# A nanobody against a mycobacterial AAA family ATPase

The target is an AAA family ATPase from Mycobacterium, possibly a single domain of it: MTVYVVTGPPAAGKSTWVREHAQPGDITIDYDTLVQALSPDQPSDPVEQSPYVVMAAQAARDAAFNESADAAMADVYLMHAMPDRHALNRYRKHGCQIITIDPGYDECMRRAQDQRTPRQAAIVDDWYRRRGLVM

The starting binder is a nanobody of 113 residues: DVQLQASGGGSVQAGGSLRLSCVASQNLSRFVVLGWYRQVPGSQRERVALIIARFTIYAGSVEGRFTISRDNAKNSIYLQMNNLKPEDSAVYYCRALNLDDYWGQGTQVTVSS

This is the structural model for those sequences.
């Protein structure tokens, strides 16, 4: 069994990639899914979400990862758009495979603009800028 | 595809109890979130109780009165509802969630004064 950490900006196609690769019975862990389960009326942008819901969803994601990483029989797909260094180190220490979904800046920006969410476009821009940092 | 079948609703007087059941057509272990939501006409569905991984989370209005549980051998999720109040009257929906989102058909709970 393998734990995959699927990274990439918004609109990159992380969910599509996971649907194409996961088998029936595999476990998928997704922040947006957990937020929606905890509070169905939250907006999609974390900055606009209740801080308590954000904290609960992040804690739930981490707890699900830790429990699933020890589980026996299924592959695990954890979607984490932009893990910080702390999270990346933890994933690597667990032997996770890090998969980055990156169709390119122009394509992600086009998709984000089609969804008419200016904040999503800003998040795409920030994701690519941080990949090029050390500025 | 996953089917969820909810049952156990009914009418009860305030202070009474009901036990809701939800049977899944597939093994529950594949889902990250299992839970119960409720909806009164004209309102959005609200979270009642969830199991996420192994942790349970309750709405504040039901904590201490409701208990969510699961039986993996029966592919079933339960909601034990004690000390029911008229404001608990709603259609109750079970839910199972990973990337895909599956809902039961709902079961009506009516609590009279």
């Amino acid at each position: 069994m393998t734990v995959y950490v699927v990274t990439g900006p918004p609109a990159a196609g992380k969910s599509t990639w996971v649907r194409e690769h996961a088998q029936p019975g595999d476990i998928t862990i997704d922040y947006d899914t957990l937020v929606q389960a905890l509070s169905p009326d939250q907006p999609s942008d974390p900055v606009e979400q209740s801080p308590y819901v954000v904290m609960a969803a992040q804690a739930a994601r981490d707890a699900a990862f830790n429990e699933s990483a020890d589980a026996a029989m299924a592959d695990v797909y954890l979607m984490h758009a932009m893990p910080d260094r702390h999270a990346l180190n933890r994933y690597r220490k667990h032997g996770c495979q890090i998969i980055t979904i990156d169709p390119g800046y122009d394509e992600c920006m086009r998709r984000a603009q089609d969804q008419r969410t200016p904040r999503q476009a800003a998040i795409v821009d920030d994701w690519y800028r941080r990949r090029g940092l050390v500025m | 595809d996953v089917q969820l079948q909810a049952s156990g609703g009914g009418s009860v007087q305030a202070g009474g109890s009901l036990r809701l059941s939800c049977v899944a057509s597939q093994n529950l272990s594949r889902f990250v979130v299992l839970g119960w939501y409720r909806q009164v006409p004209g309102s959005q569905r609200e979270r009642v109780a969830l199991i996420i991984a192994r942790f349970t989370i309750y709405a504040g209005s039901v904590e201490g009165r409701f208990t969510i549980s699961r039986d993996n051998a029966k592919n079933s999720i339960y909601l034990q509802m004690n000390n029911l109040k008229p404001e608990d009257s709603a259609v109750y929906y079970c839910r199972a969630l990973n990337l895909d989102d599956y809902w039961g058909q709902g079961t009506q709970v009516t609590v009279s004064s």

The site centres on the target's I27–I29 strand and T33–L38 helix, flanked by a helix carrying V18 and R19 and another carrying A64 and E67. The binder's CDR1 lies against the strand and central helix, CDR2 extends toward E67, and CDR3 reaches R19. The binder's framework residues Y37 and R47 hydrogen-bond to the backbone of target A37 and L38.

Residues are numbered sequentially along each chain, without an antibody numbering scheme. All structures and outcomes here are computed, and none has been measured.

## The strand and the loops around it

Trial 1 introduces S29T, V32L and F55L into the starting binder, and the predicted effect is positive. Valine at CDR1 position 32 rests on target I29, whereas the longer leucine also reaches T33 and L34, plausibly filling the nonpolar space between strand and helix. In CDR2, L55 keeps the phenylalanine's contact with target A63 and adds A60. T29, like the serine, only grazes target I27.

Elsewhere, the binder's I57 gains contact with target L38, and its L99 loses a backbone hydrogen bond to target T28. Broader hydrophobic packing is a reasonable explanation, though no single mutation can take the credit. All three are carried into the running best.

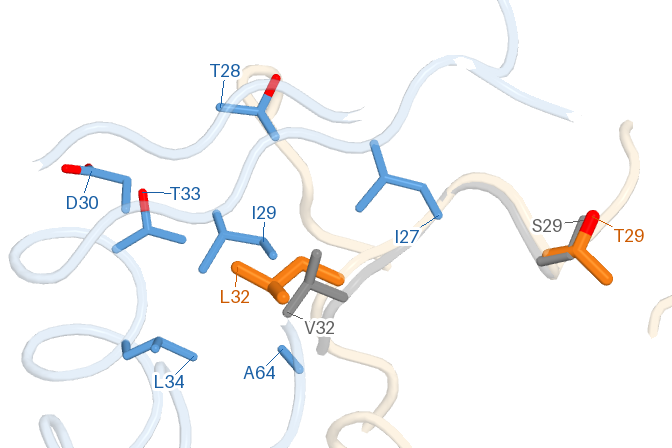
V32L and S29T near target I27, I29, T33 and L34, with old side chains in gray, new ones in orange and target residues in blue. Each close-up shows one of several predicted models, with close polar atoms joined by dashes; the text follows the consensus of the predictions, so the two can differ.

Trial 2 makes L32D, which is predicted to weaken binding greatly. The leucine sits against target I29, T33 and L34, but with aspartate the binder has no reliable placement. Burying a carboxylate costs it its surrounding water, and this largely nonpolar patch probably offers little in return. L32 stays.

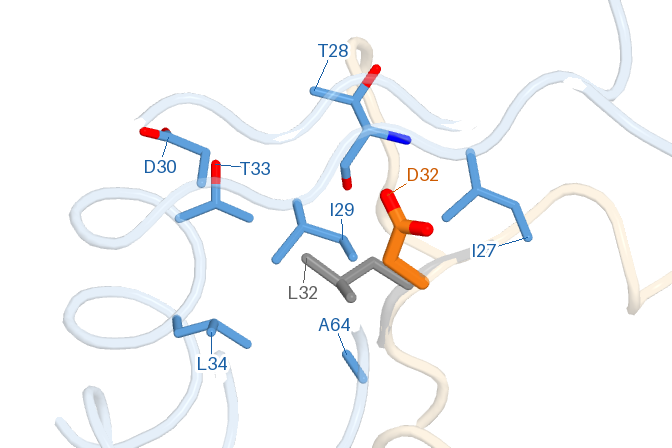
L32D laid onto the earlier design's pose, near target I29, T33 and L34.

Trial 3 combines L32A with L99E and D100N in CDR3, and computed binding goes down sharply. In the running best, L99 lies against target S15, V18, R19 and T28, with a backbone hydrogen bond to R19, while D100 forms a salt bridge with that arginine. The variant shortens one leucine, puts a charge in place of another and neutralizes the aspartate. Any of these could hurt, and without a convincing complex they cannot be separated. None is kept.

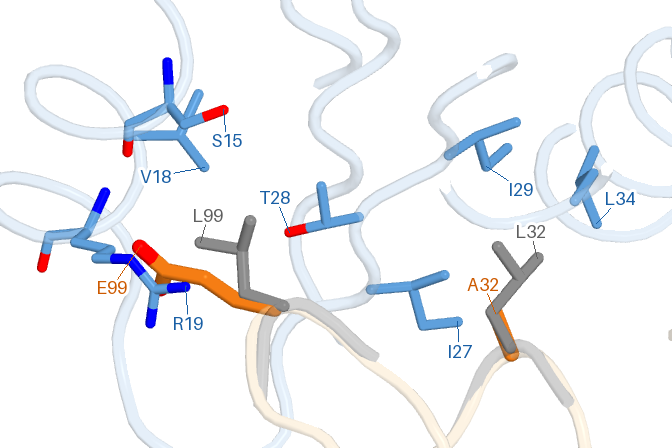
L99E and L32A superimposed on the earlier pose, with target V18, R19, T28 and I29.

With N98T, trial 4 leaves predicted binding essentially unchanged. This CDR3 asparagine only brushes target D26, T28 and T33, and threonine brushes the latter two. Exchanging small polar side chains probably matters little where neither is closely engaged. The running best retains N98.

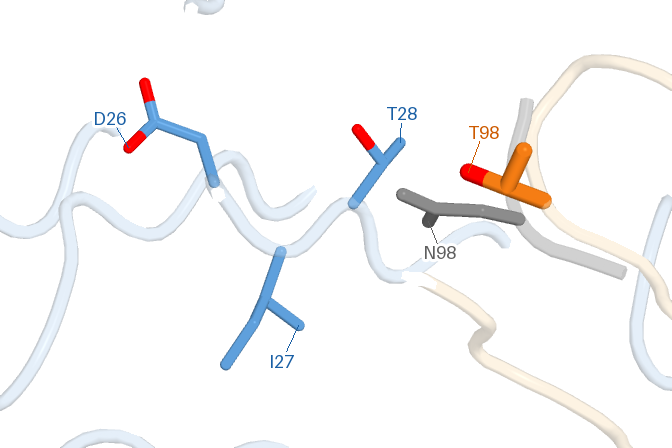
N98T beside target D26, I27 and T28.

Trial 5 brings together T29M, L32Y and L99H, a set expected to hurt badly. The binder's T29 has little contact to lose, but both leucines are well packed, L32 by target I29 and L99 by target V18. Tyrosine and histidine bring rigid rings and polar groups that may fit those spaces poorly. That remains an inference, since the variant finds no dependable binding position, and all three are dropped.

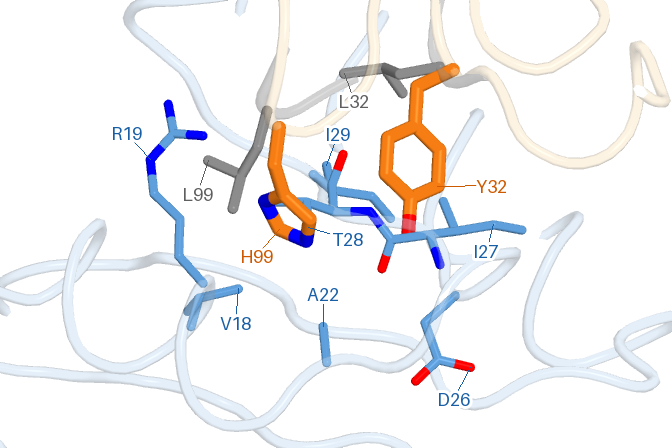
L99H and L32Y placed on the earlier pose, near target V18, R19, T28 and I29.

## The flanks of the site

The trial 6 variant carries R30K, V33M and R54K, and is predicted to bind far worse. In CDR1, K30 settles against target G25, which the arginine only skims, and M33 touches target A37 as the valine does. In CDR2, K54 stays on target E67, trading a backbone hydrogen bond for a salt bridge. The binder's A53 even gains contact with target A63, and its N98 a hydrogen bond to target T28.

These contacts do not explain the loss, a reminder that a plausible set of interactions need not mean a better prediction. The running best is unchanged.

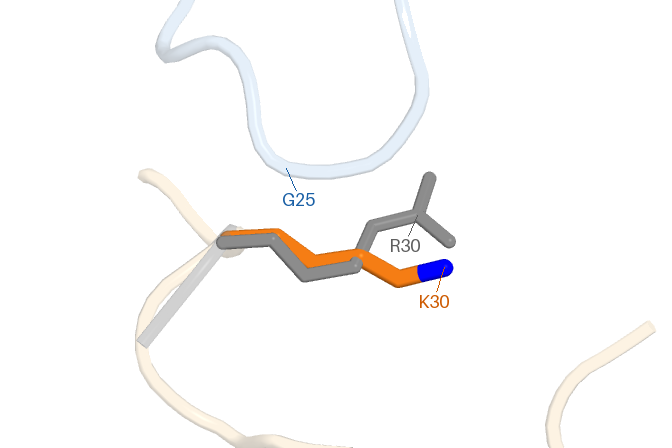
R30K next to target G25.

Trial 7 tests T29L, A53H and L99R, with a strongly negative predicted effect. The binder's T29 is peripheral, while its A53 lies against target A64 and E67, where histidine would add a polar ring. Arginine at 99 would replace a packed leucine with a positive charge close to target R19. Repulsion is one possible cause, but no trustworthy arrangement emerges to check it against. The mutations are discarded.

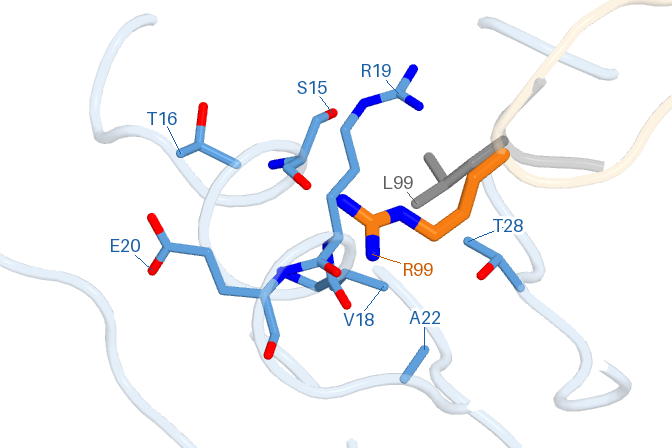
L99R overlaid on the earlier pose, among target S15, V18, R19 and T28.

## The central helix

In trial 8, L50K sends computed binding far down. This CDR2 leucine covers target A37 and L38 at the end of the central helix, and the lysine variant has no well-defined placement. A charged amine is a poor partner for those hydrocarbon side chains, and the leucine's branched shape is lost as well. L50 remains.

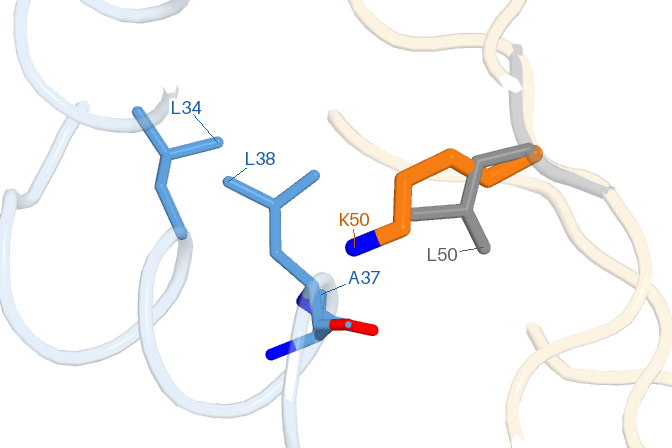
L50K set onto the earlier pose, facing target L34, A37 and L38.

Trial 9 changes CDR3 with R95H, which is expected to hurt severely. The arginine hydrogen-bonds to target Q36, whereas histidine yields no credible complex. Being shorter and mostly uncharged, histidine may be unable to supply the same bond across that distance. The running best keeps R95.

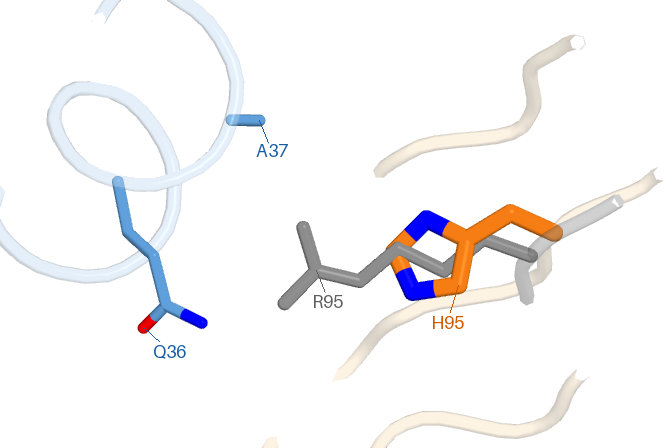
R95H near target Q36 and A37.

Trial 10 makes L50M, and this too is predicted to weaken binding greatly. Methionine is hydrophobic and close to leucine in size, yet the packing on target A37 and L38 gives way to an uncertain placement. Charge alone therefore seems insufficient to explain this position's sensitivity. Lysine and methionine are both flexible and unbranched, which suggests that leucine's shape matters. It is retained.

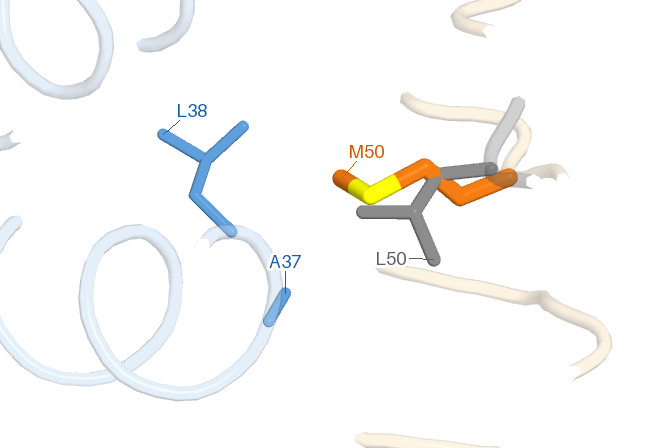
L50M opposite target A37 and L38.

## CDR2 and its neighbours

For trial 11, the mutations are L32E, A53K and R54V, and the predicted effect is heavily negative. Glutamate puts an acid where L32 meets target I29 and L34, echoing L32D. Lysine adds a long, charged chain by target A64, and valine removes the positive charge that R54 holds beside target E67. The acid could be enough to explain the result, but the complex is too uncertain to apportion blame. None carries forward.

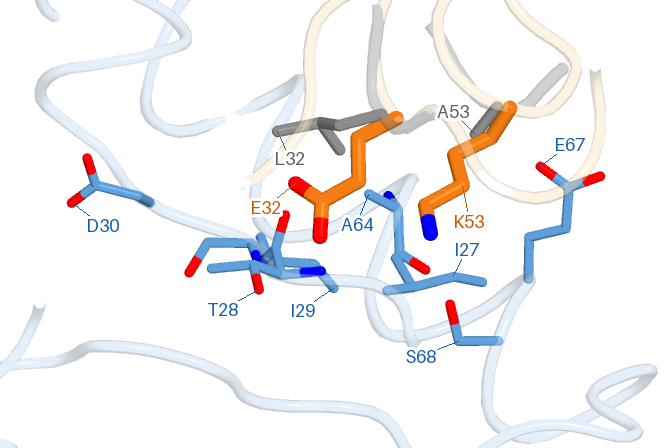
L32E and A53K laid onto the earlier pose, with target I29, A64 and E67.

Trial 12 applies L50F, R54K and D100E, and the variant is predicted to bind much worse. The latter two preserve charge but alter its geometry opposite target E67 and R19. Phenylalanine puts a flat ring where leucine fits against target A37 and L38. No reliable placement results, consistent with a shape requirement at 50, although the other mutations may contribute. The running best stands.

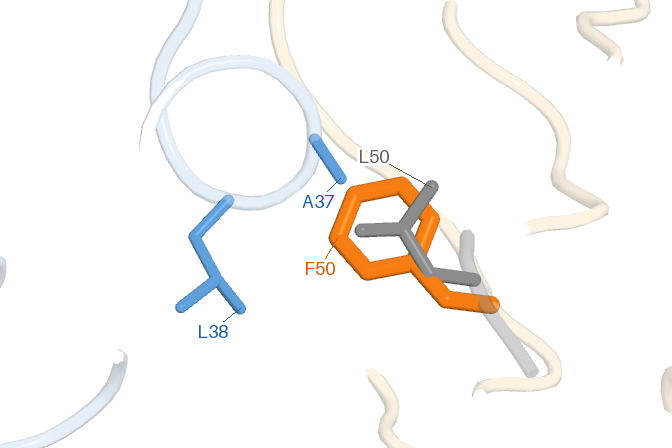
L50F beside target A37 and L38.

Under A53R, R54Y and L97Y in trial 13, computed binding drops steeply. Arginine could in principle pair with target E67, but it needs far more room than A53, and tyrosine at 54 gives up the existing charge there. In CDR3, another tyrosine replaces the leucine resting on target T33. The variant cannot be placed with confidence, so crowding and altered charge pairing are only possibilities. All three are set aside.

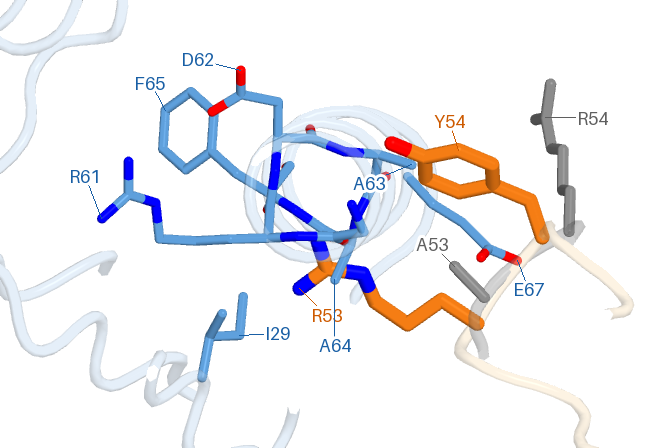
A53R and R54Y superimposed on the earlier pose, near target A63, A64 and E67.

## Side chains facing the helices

Trial 14 makes L97M, which is predicted to strengthen binding. Leucine contacts only target T33, while methionine extends along the helix to Q36 and A37. The binder's R95 shifts its hydrogen bond to the backbone of target Q36, and its N98 gains a backbone hydrogen bond to target T33. A flexible, unbranched chain appears to follow this surface well, although the same substitution fares poorly at 50. M97 joins the running best.

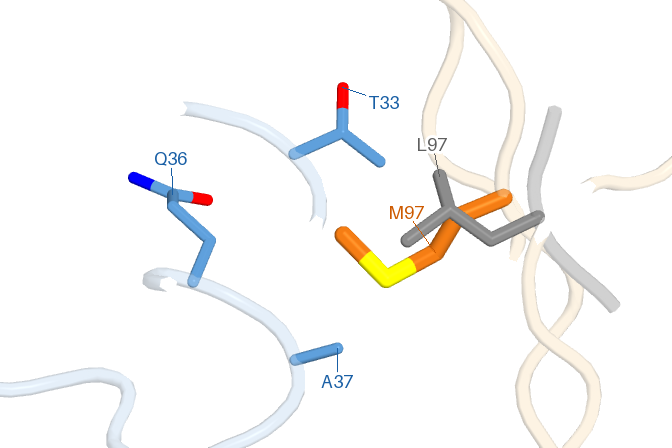
L97M along target T33, Q36 and A37.

Trial 15 adds A53L, and computed binding goes up. Alanine touches target A64 and E67; leucine keeps A64, leaves E67 and reaches I27 on the strand. The binder's L55 loses contact with target A63. The likely benefit is a nonpolar bridge between helix and strand. Histidine, lysine and arginine at 53 may have been too polar, but each came with other mutations. L53 is kept.

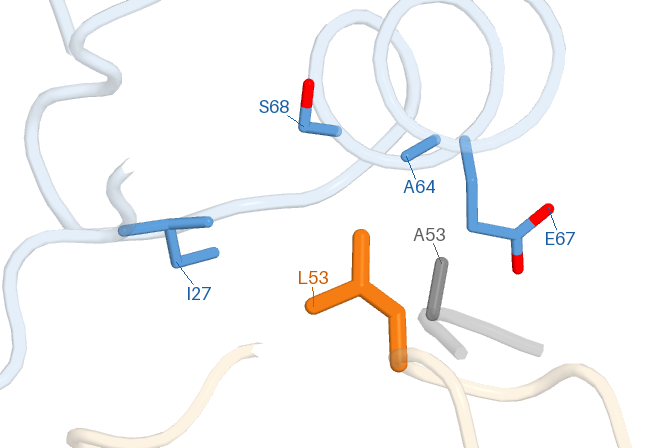
A53L with target I27, A64, E67 and S68.

## What this target wants from a binder

The overall best design carries S29T, V32L, A53L, F55L and L97M. It is predicted to bind far better than the start, with moderate confidence in the modelled interface.

Its sequence is: DVQLQASGGGSVQAGGSLRLSCVASQNLTRFLVLGWYRQVPGSQRERVALIILRLTIYAGSVEGRFTISRDNAKNSIYLQMNNLKPEDSAVYYCRAMNLDDYWGQGTQVTVSS

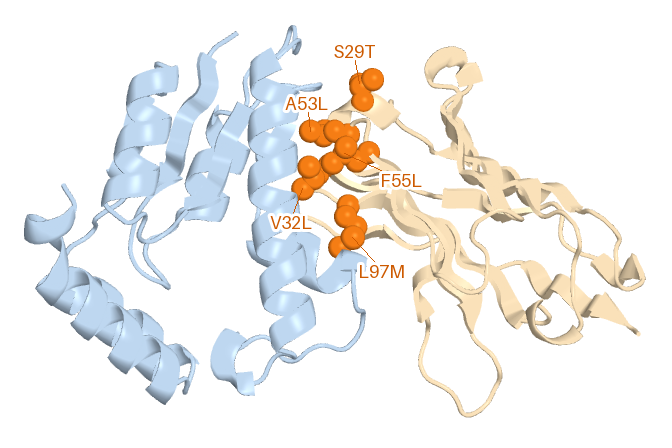
The whole final complex, with the target pale blue, the binder pale orange and side chains that differ from the start as orange spheres.

The predictions favor a closely fitted aliphatic centre: binder L32 on target I29 and L34, L50 on A37 and L38, L53 between I27 and A64, and M97 along T33, Q36 and A37. The binder's V33 and I52 also cover the central helix, and its L99 sits by target V18, R19, T28 and D30.

Around that centre, the favored design keeps binder R95 bonded to the backbone of target Q36, with salt bridges from R54 to target E67 and from D100 to target R19. Positions 54, 99 and 100 change only in combinations, so their individual importance is less certain. The binder's Y37 and R47 retain their hydrogen bonds to the target backbone but are never varied, and position 98 tolerates threonine.

The clearest things to avoid, according to the predictions, are an acid at 32, histidine at 95 and replacing the leucine at 50, even with methionine. They favor extra reach at 53 and 97, using nonpolar side chains shaped to the neighbouring target surface.